Engineer: How does a nanobody grip a helical surface where aromatic and aliphatic side chains sit right beside charged ones? The target is a MarR family winged helix-turn-helix transcriptional regulator from Akkermansia muciniphila.

Target sequence: MSKESVNIHVNNYCQLRDKQYAVYTEYARKHGLTTKELFILDIIYFAQDGCTQAGICERLSATKQTVSAAIKKFWKLGYLSFEESKTDRRIRLIRFTAAGKEYVERIIPLPRRRKTTPWRN

Starting nanobody, numbered sequentially rather than by an antibody scheme: QVQLVETGGGLVQAGGSLRLSCVASGGTLSIIRMGWFRQAPGKERDFVAGISLLTGLTYYQDSVKGRFTISRDNAKNTVYLQMNSLKPEDTAVYYCKAYLPRPDPGDDDYSVWGRGTLVTVSS

Predicted structure:
């Protein structure tokens, strides 16, 4: 593979990624969110083993300040709660409250089980 | 308009491996999640694995954790399902699904299915 061919391939990938990010940003804006806030909600909702602030920072390559601000915002809205990890008391797991779950489920499409829930139809 | 095509199905002996591919085309920039489902003969379609295109987070049905891995190719609109340690119970038609954002709160999810690819695991 020539150096010119590799550069063209890398440039096309970067343009595609940037276009997708712009679409996600507009979607977040329609829901009154920053793009990072949308991503943070996605992580908290789909983290099967629970979610820590540090884990969010690592996955998003985001600052502690940015992630902490978003978590504080959602906590103040009543959407988040914290619990101690059963395996290590120093670890705080972030979870949605019932109100938070309702909120995020209006924004993020759910991976449905084969059986629909009664409220869908 | 998004279209999905699955490939990689076939016949494999128990304990073997297969890799499924799902190529998305059309208006793919708005896809926010992709997943794999499967349907065994006479049964309903069940969730297998999913990946967020927002964050790269993956999630799995318990029966496949540790054996199956979902991944994506960032340079292409393609997701993969690597299936290892296959069992006869994994025999099914495997479907790819793409999720697009709801236009407004309260709307139904907008999603697209692929045509499916058959996986047969013999004992």
């Amino acid at each position: 593979m020539s150096k010119e061919s590799v550069n063209i391939h890398v440039n096309n990938y970067c343009q595609l990624r940037d276009k997708q990010y712009a679409v996600y940003t507009e979607y977040a804006r329609k829901h009154g969110l920053t793009t990072k806030e949308l991503f943070i909600l996605d992580i908290i909702y789909f983290a099967q083993d629970g979610c820590t602030q540090a884990g969010i920072c690592e996955r998003l390559s985001a600052t502690k300040q940015t992630v902490s601000a978003a978590i504080k915002k959602f906590w103040k809205l009543g959407y988040l709660s914290f619990e101690e990890s059963k395996t290590d008391r120093r670890i705080r797991l972030i979870r949605f409250t019932a109100a938070g779950k309702e909120y995020v489920e209006r924004i993020i499409p759910l991976p449905r089980r084969r059986k629909t829930t009664p409220w869908r139809n | 308009q998004v279209q999905l095509v699955e490939t990689g199905g076939g016949l494999v002996q128990a304990g073997g491996s297969l890799r499924l591919s799902c190529v998305a085309s059309g208006g793919t920039l708005s896809i926010i999640r992709m997943g794999w489902f499967r349907q065994a003969p006479g049964k309903e379609r069940d969730f297998v694995a999913g990946i967020s295109l927002l964050t790269g987070l993956t999630y799995y049905q318990d029966s496949v954790k540790g054996r199956f891995t979902i991944s994506r190719d960032n340079a292409k609109n393609t997701v993969y399902l690597q299936m290892n340690s296959l069992k006869p119970e994994d025999t099914a038609v495997y479907y790819c699904k793409a999720y697009l954002p709801r236009p407004d709160p309260g709307d139904d999810d907008y999603s697209v299915w692929g045509r499916g690819t058959l996986v047969t695991v013999s004992s």

Analyst: It has to cover the greasy patches while giving buried polar groups a partner. All structures and effects on binding here are computed, not measured. Each variant is built on the incumbent, the best design so far, and compared with it.

Engineer: The binder's Thr55, in CDR2, lies against the target's Phe39, Asp42 and Ile43 and hydrogen-bonds to that aspartate. Quick check on T55I: gain, loss, or wash?

Analyst: A predicted loss, with no reliable pose. Isoleucine keeps the branched shape but lacks the hydroxyl, which probably leaves Asp42 short of a partner.

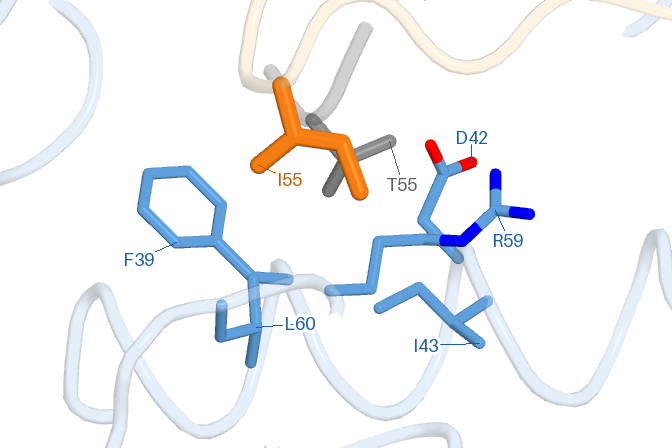
T55I beside target Phe39, Asp42 and Ile43, with the old side chain gray, the new one orange and target residues blue. These views use one predicted model apiece and draw its polar contacts as dashes; the text counts only contacts that most of the models share.

Engineer: Take L54V, G56S, Y59W and D109G together. In CDR2, Leu54 touches target Tyr24, Leu38, Phe39 and Asp42, Gly56 grazes Arg59, and Tyr59 meets Phe46, Gln48 and Pro111. CDR3's Asp109 touches target Pro109 and forms a salt bridge with Arg112. Would I regret ordering this?

Analyst: Probably; predicted binding is far worse, and the placement is uncertain. A shorter side chain at 54 and the missing salt bridge are both suspects, but neither is isolated.

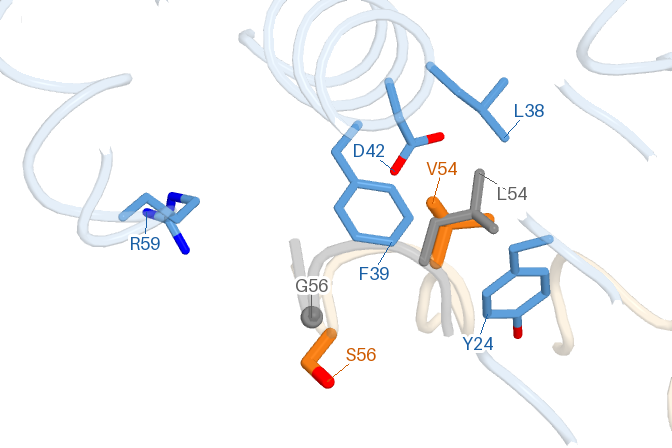
L54V and G56S with target Tyr24, Leu38, Phe39, Asp42 and Arg59.

Engineer: Like Thr55, CDR2's Ser52 hydrogen-bonds to target Asp42. Should S52I with T55D be avoided?

Analyst: Yes, modelled binding drops sharply and no trustworthy pose emerges. Both hydroxyls go, and the new carboxylate would likely repel Asp42.

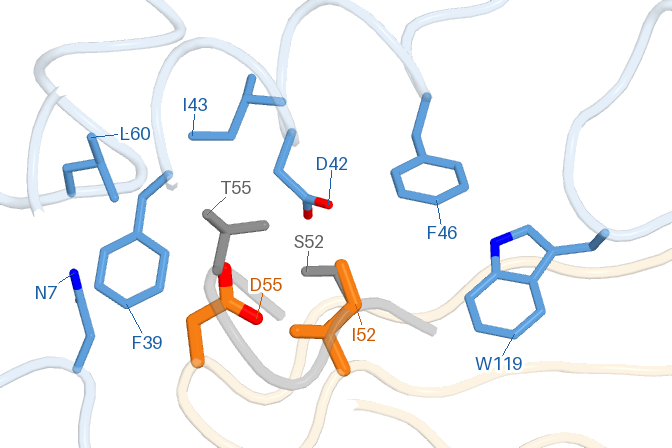
S52I and T55D near target Phe39, Asp42, Ile43 and Phe46.

Engineer: Does S52T alone, swapping that Asp42 partner for another alcohol, reduce affinity?

Analyst: Yes, predicted affinity falls steeply, without a dependable pose. The hydroxyl survives, so perhaps the added methyl crowds the site or turns the hydroxyl away.

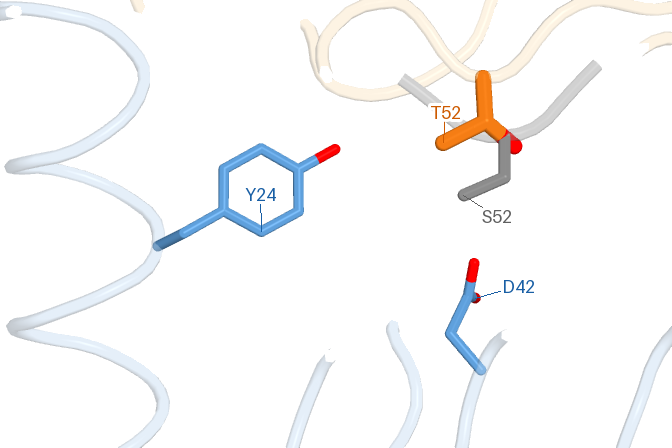
S52T with target Tyr24 and Asp42.

Engineer: T55Y puts a phenol where threonine meets target Phe39, Asp42 and Ile43. Is that a gain-of-binding variant?

Analyst: No, it is predicted to lose heavily, and the binder finds no convincing placement. Tyrosine's hydroxyl is probably too far out to replace threonine's.

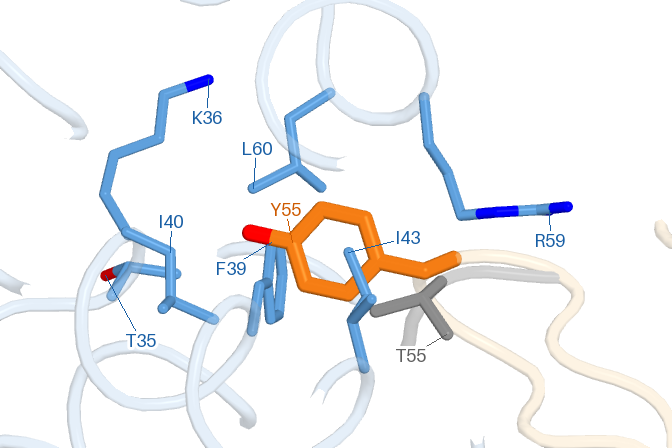
T55Y laid onto the earlier design's pose, near target Phe39, Ile43, Arg59 and Leu60.

Engineer: S52Q offers target Asp42 an amide in place of serine's hydroxyl. Gain, loss, or wash?

Analyst: A large computed loss, with the pose unresolved. Every replacement tried here is bigger than serine, which suggests that space matters as well as hydrogen bonding.

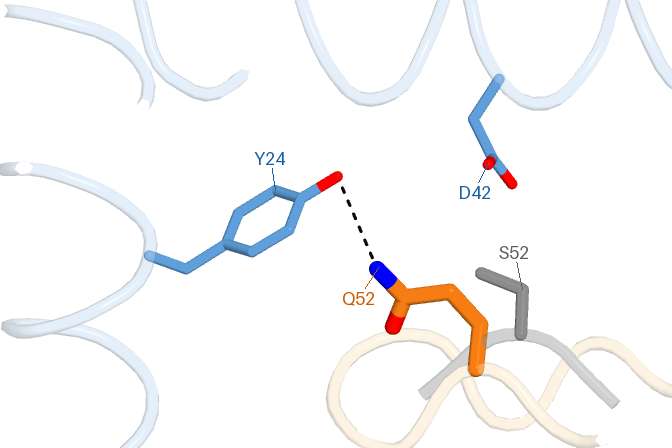
S52Q with target Tyr24 and Asp42.

Engineer: In CDR1, Ile32 rests against target Tyr24 and Pro109. Is I32S something I'd regret?

Analyst: Probably; predicted binding gets worse. Serine only brushes those rings, and binder Tyr59 loses target Phe46. New contacts with target Trp119 and Asn121 apparently don't repay the lost hydrophobic cover.

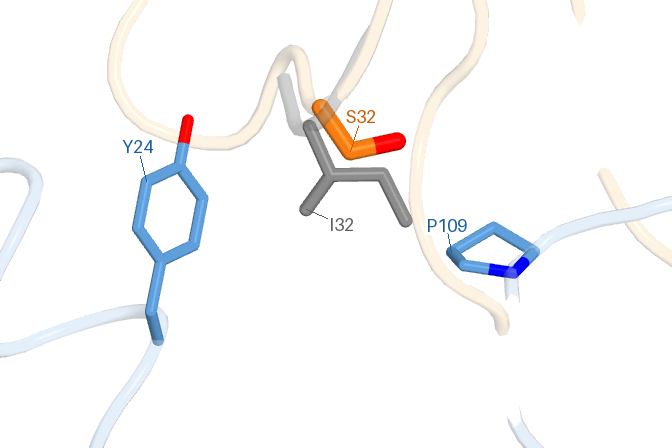
I32S with target Tyr24 and Pro109.

Engineer: Consider T55I, G56R, Y59F and D108W. Thr55 bonds to target Asp42, Gly56 skims Arg59, Tyr59 touches Phe46, Gln48 and Pro111, and CDR3's Asp108 has no steady partner. Should this set be avoided?

Analyst: Yes, expected binding drops greatly, with no credible pose. T55I was already unfavorable alone, and an arginine near target Arg59 might add repulsion.

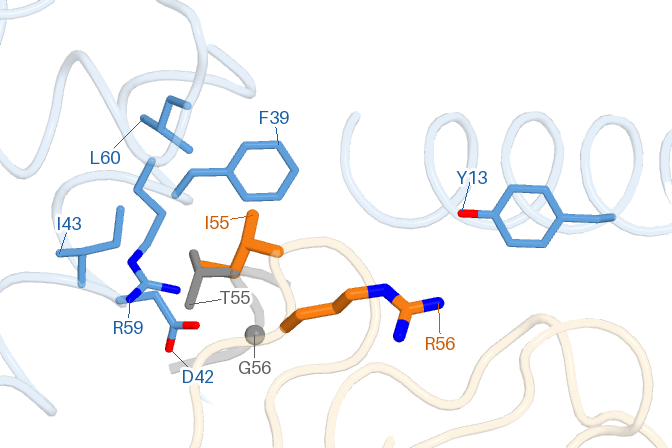
T55I and G56R near target Phe39, Asp42, Ile43 and Arg59.

Engineer: CDR1's Arg33 forms a salt bridge with target Asp42, touches Phe46 and hydrogen-bonds to the Pro109 backbone. CDR3's Pro101 touches target Tyr27. Does R33A with P101M reduce affinity?

Analyst: No, predicted affinity rises greatly, and this becomes the incumbent. Ala33 makes only glancing contacts, while Met101 spreads over target Val23, Tyr24 and Tyr27. The pose shifts: binder Leu29 gains target Val23 and a backbone hydrogen bond to Gln20, while binder Ile31 and Ile32 let go of Tyr24. Methionine's nonpolar reach is a plausible cause, but the mutations aren't separated.

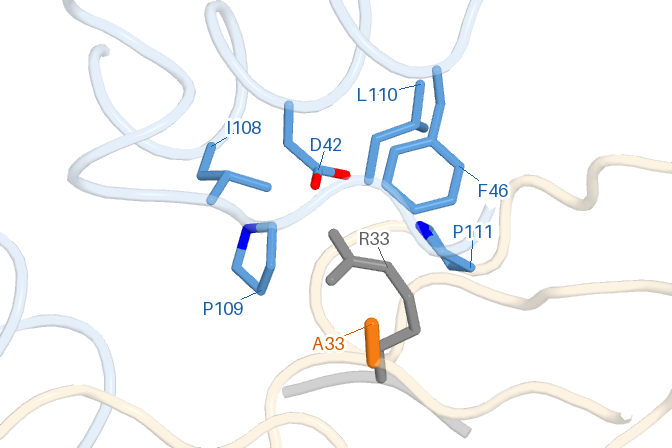
R33A with target Asp42, Phe46, Pro109 and Pro111.

Engineer: Binder Leu54 now sits among target Tyr24, Leu38, Phe39, Asp42 and Ile108. Does L54Y count as a gain?

Analyst: No, it loses much of its predicted binding. Tyrosine retains only Tyr24 and Phe39, and binder Leu29 and Arg102 lose hydrogen bonds elsewhere. The rigid, polar-tipped ring probably fits this pocket poorly.

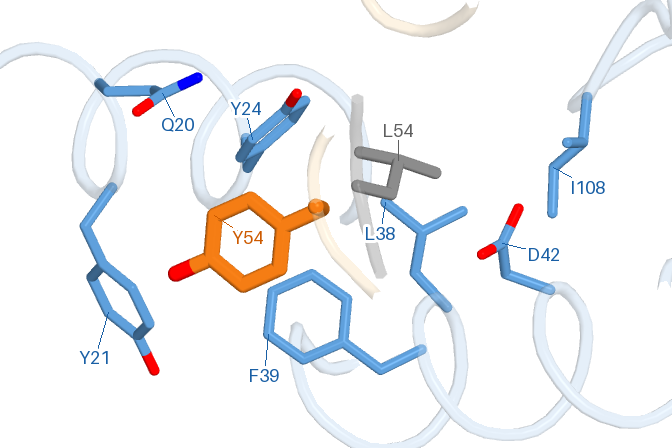
L54Y with target Tyr24, Leu38, Phe39, Asp42 and Ile108.

Engineer: CDR2's Leu53 hydrogen-bonds to target Tyr24 through its backbone, and CDR3's Asp107 has no stable contact. L53H with D107G: gain, loss, or wash?

Analyst: A wash in the prediction, so the incumbent stays. His53 keeps the bond, as a backbone interaction would allow, and Gly107 remains unengaged.

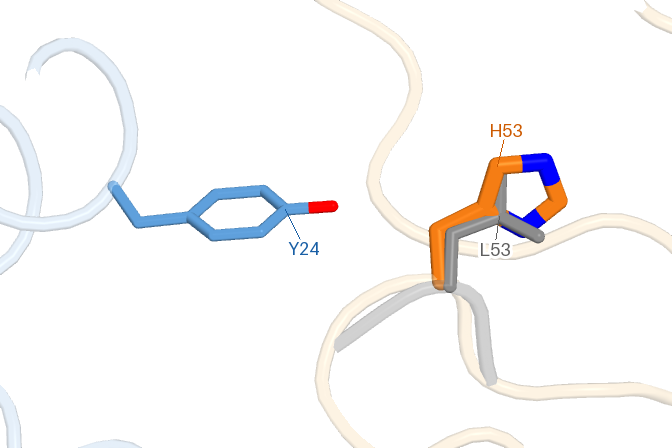
L53H with target Tyr24.

Engineer: Binder Tyr59 touches target Phe46, Gln48 and Arg112, hydrogen-bonding to the last. CDR3's Ser111 grazes target Trp119. Would I regret Y59Q with S111L?

Analyst: Not really; modelled binding is about unchanged, and neither mutation is kept. Gln59 holds Phe46 and Gln48 and trades Arg112 for Leu110, while binder Leu111 finds no lasting partner. That hydrogen bond seems dispensable.

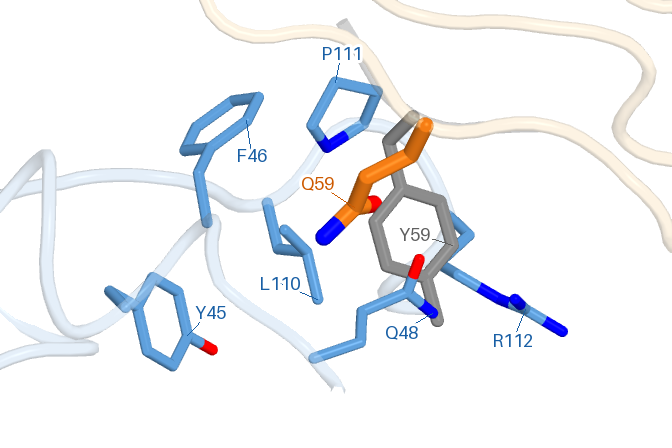
Y59Q with target Phe46, Gln48, Leu110 and Arg112.

Engineer: Leu54 occupies the pocket by target Tyr24 and Phe39. CDR3's Tyr99 touches target Pro109 and Pro111, bonding to the latter's backbone. Should L54F with Y99H be avoided?

Analyst: Yes, predicted binding drops. Phe54 reaches target Tyr27 and Pro109, but His99 loses Pro111. The pose shifts, pulling binder Leu29 off target Val23 and Met101 off Tyr24. Either mutation could be responsible.

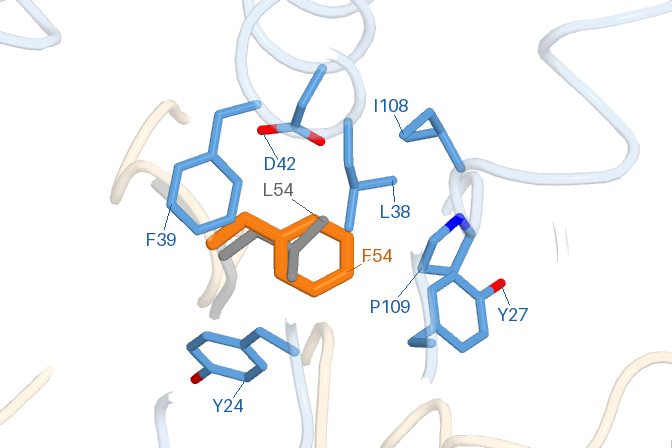
L54F with target Tyr24, Tyr27, Leu38, Phe39 and Pro109.

Engineer: In the incumbent, Ile32 touches just target Pro109. Does I32L reduce affinity?

Analyst: No, computed affinity increases, and Leu32 is carried forward. It keeps Pro109 and adds target Tyr24 and Tyr27. Branching farther from the backbone probably lets it reach those rings. With serine's result, this argues for a well-shaped hydrophobe here.

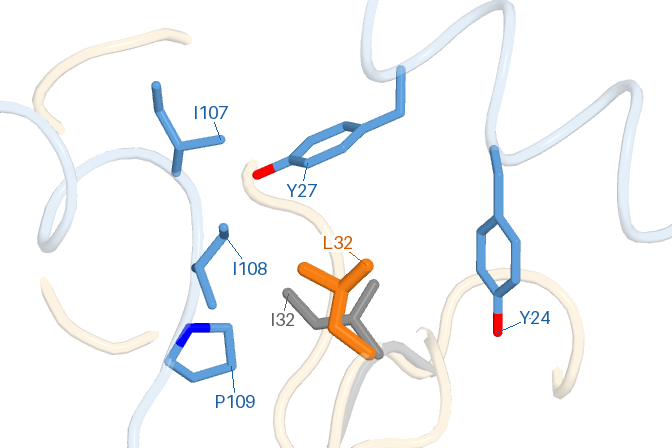
I32L with target Tyr24, Tyr27 and Pro109.

Engineer: CDR2's Leu57 lies across target Ile43, Phe46 and Arg59. Should L57I be considered a gain?

Analyst: No, it is predicted to be neutral and isn't adopted. Isoleucine meets the same residues, so this patch seems to accept either branching pattern.

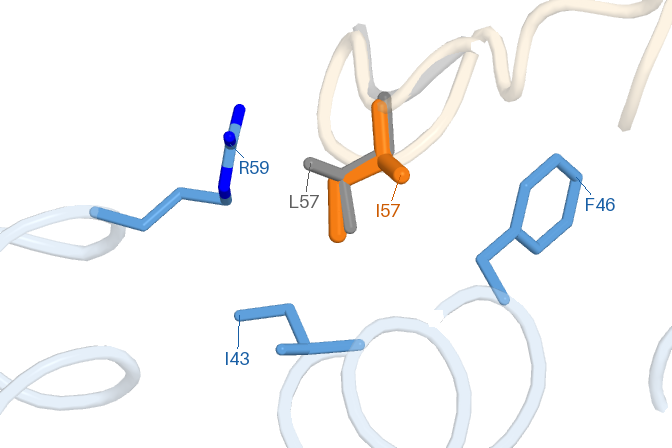
L57I with target Ile43, Phe46 and Arg59.

Engineer: Now L29M, L54H, K97R and P105A. CDR1's Leu29 touches target Gln20 and Val23, Leu54 fills its pocket, and CDR3's Lys97 and Pro105 have no steady contacts. Gain, loss, or wash?

Analyst: A large predicted loss, with a shifted pose. Met29 trades Val23 for Leu16, Arg97 skims target Trp119, and Ala105 stays free. His54 loses target Leu38 and Asp42, as tyrosine did, which hints at another poorly fitting ring without isolating it.

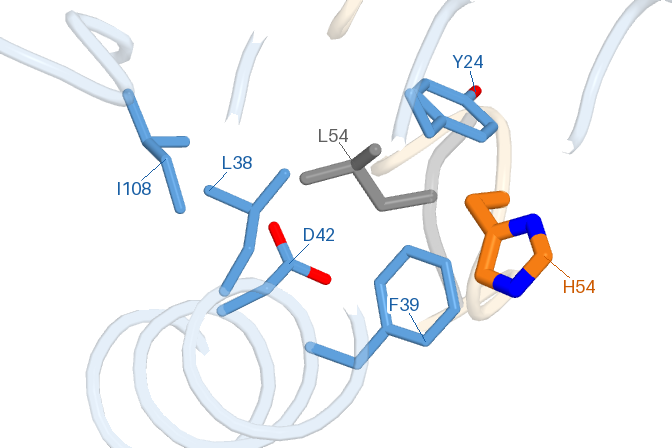
L54H with target Tyr24, Leu38, Phe39 and Asp42.

Engineer: What about L29P, I31V, L57D and R102L? Leu29's backbone bonds to target Gln20, Ile31 grazes Tyr24, and Leu57 covers Ile43, Phe46 and Arg59. CDR3's Arg102 touches target Arg106 and bonds to the Glu105 backbone. Would I regret it?

Analyst: Probably; expected binding is far worse, and no pose is reliable. Proline lacks a backbone NH, and aspartate puts charge on a largely greasy patch, but the blame can't be divided.

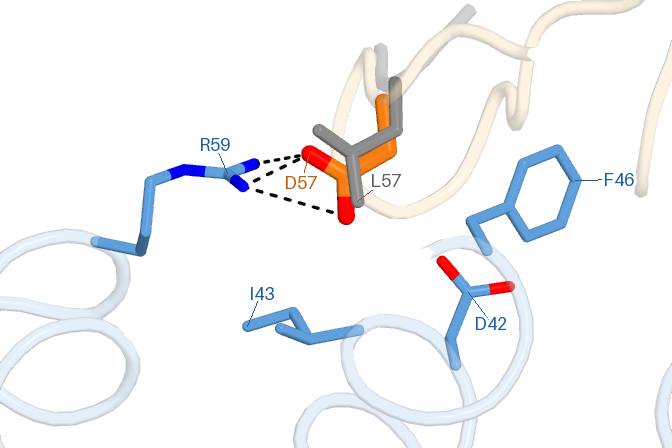
L57D with target Asp42, Ile43, Phe46 and Arg59.

Engineer: Take A33R, L54M, L57I and S111D. Ala33 touches target Pro111, Leu54 meets Tyr24, Leu38, Phe39 and Asp42, Leu57 covers Ile43, Phe46 and Arg59, and Ser111 is unengaged. Should this be avoided?

Analyst: No, it boosts predicted binding and becomes the incumbent. Arg33 regains target Phe46 and the Pro109 backbone bond, though not the salt bridge. Met54 keeps leucine's partners, Ile57 adds target Ala47, and Asp111 stays free. As the pose shifts, binder Gly56 makes a backbone bond to target Arg59, and binder Phe47 and Tyr59 meet Trp119. No single mutation earns the credit, and L57I alone was neutral. Arginine's return does suggest alanine wasn't essential to the earlier gain.

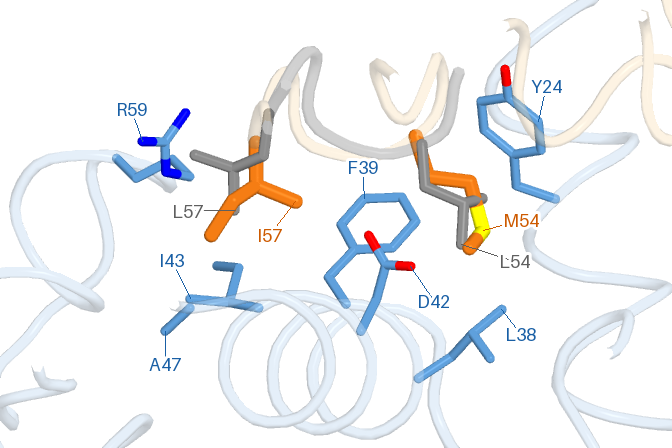
L54M and L57I with target Tyr24, Leu38, Phe39, Asp42, Ile43, Ala47 and Arg59.

Engineer: Which design comes out best overall?

Analyst: That one, which carries I32L, L54M, L57I, P101M and S111D. It is predicted to bind far better than the start, with a confidently modelled interface.

Its sequence: QVQLVETGGGLVQAGGSLRLSCVASGGTLSILRMGWFRQAPGKERDFVAGISLMTGITYYQDSVKGRFTISRDNAKNTVYLQMNSLKPEDTAVYYCKAYLMRPDPGDDDYDVWGRGTLVTVSS

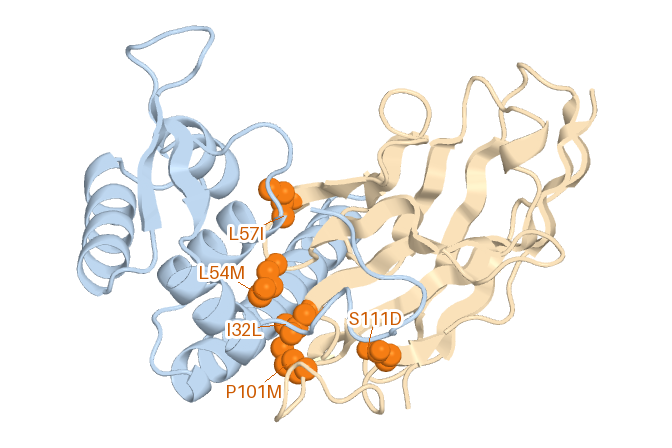
The whole final complex, with the target pale blue, the binder pale orange and side chains that differ from the start as orange spheres.

Engineer: So what does this target want from a binder?

Analyst: The predictions favor small hydroxyl side chains facing target Asp42, specifically Ser52 and Thr55. Around them they favor aliphatic side chains: leucine or methionine at binder position 54 against Leu38 and Phe39, and leucine or isoleucine at 57 over Ile43 and Phe46. Binder Leu32 and Met101 cover target Tyr24 and Tyr27, Leu29 holds Gln20 and Val23, and Arg33 reaches Phe46 and the Pro109 backbone. Binder positions 53 and 59 look more tolerant. The predictions disfavor anything larger at 52, replacing Thr55, shrinking 32 to serine, and rings at 54, although only tyrosine was tried there alone.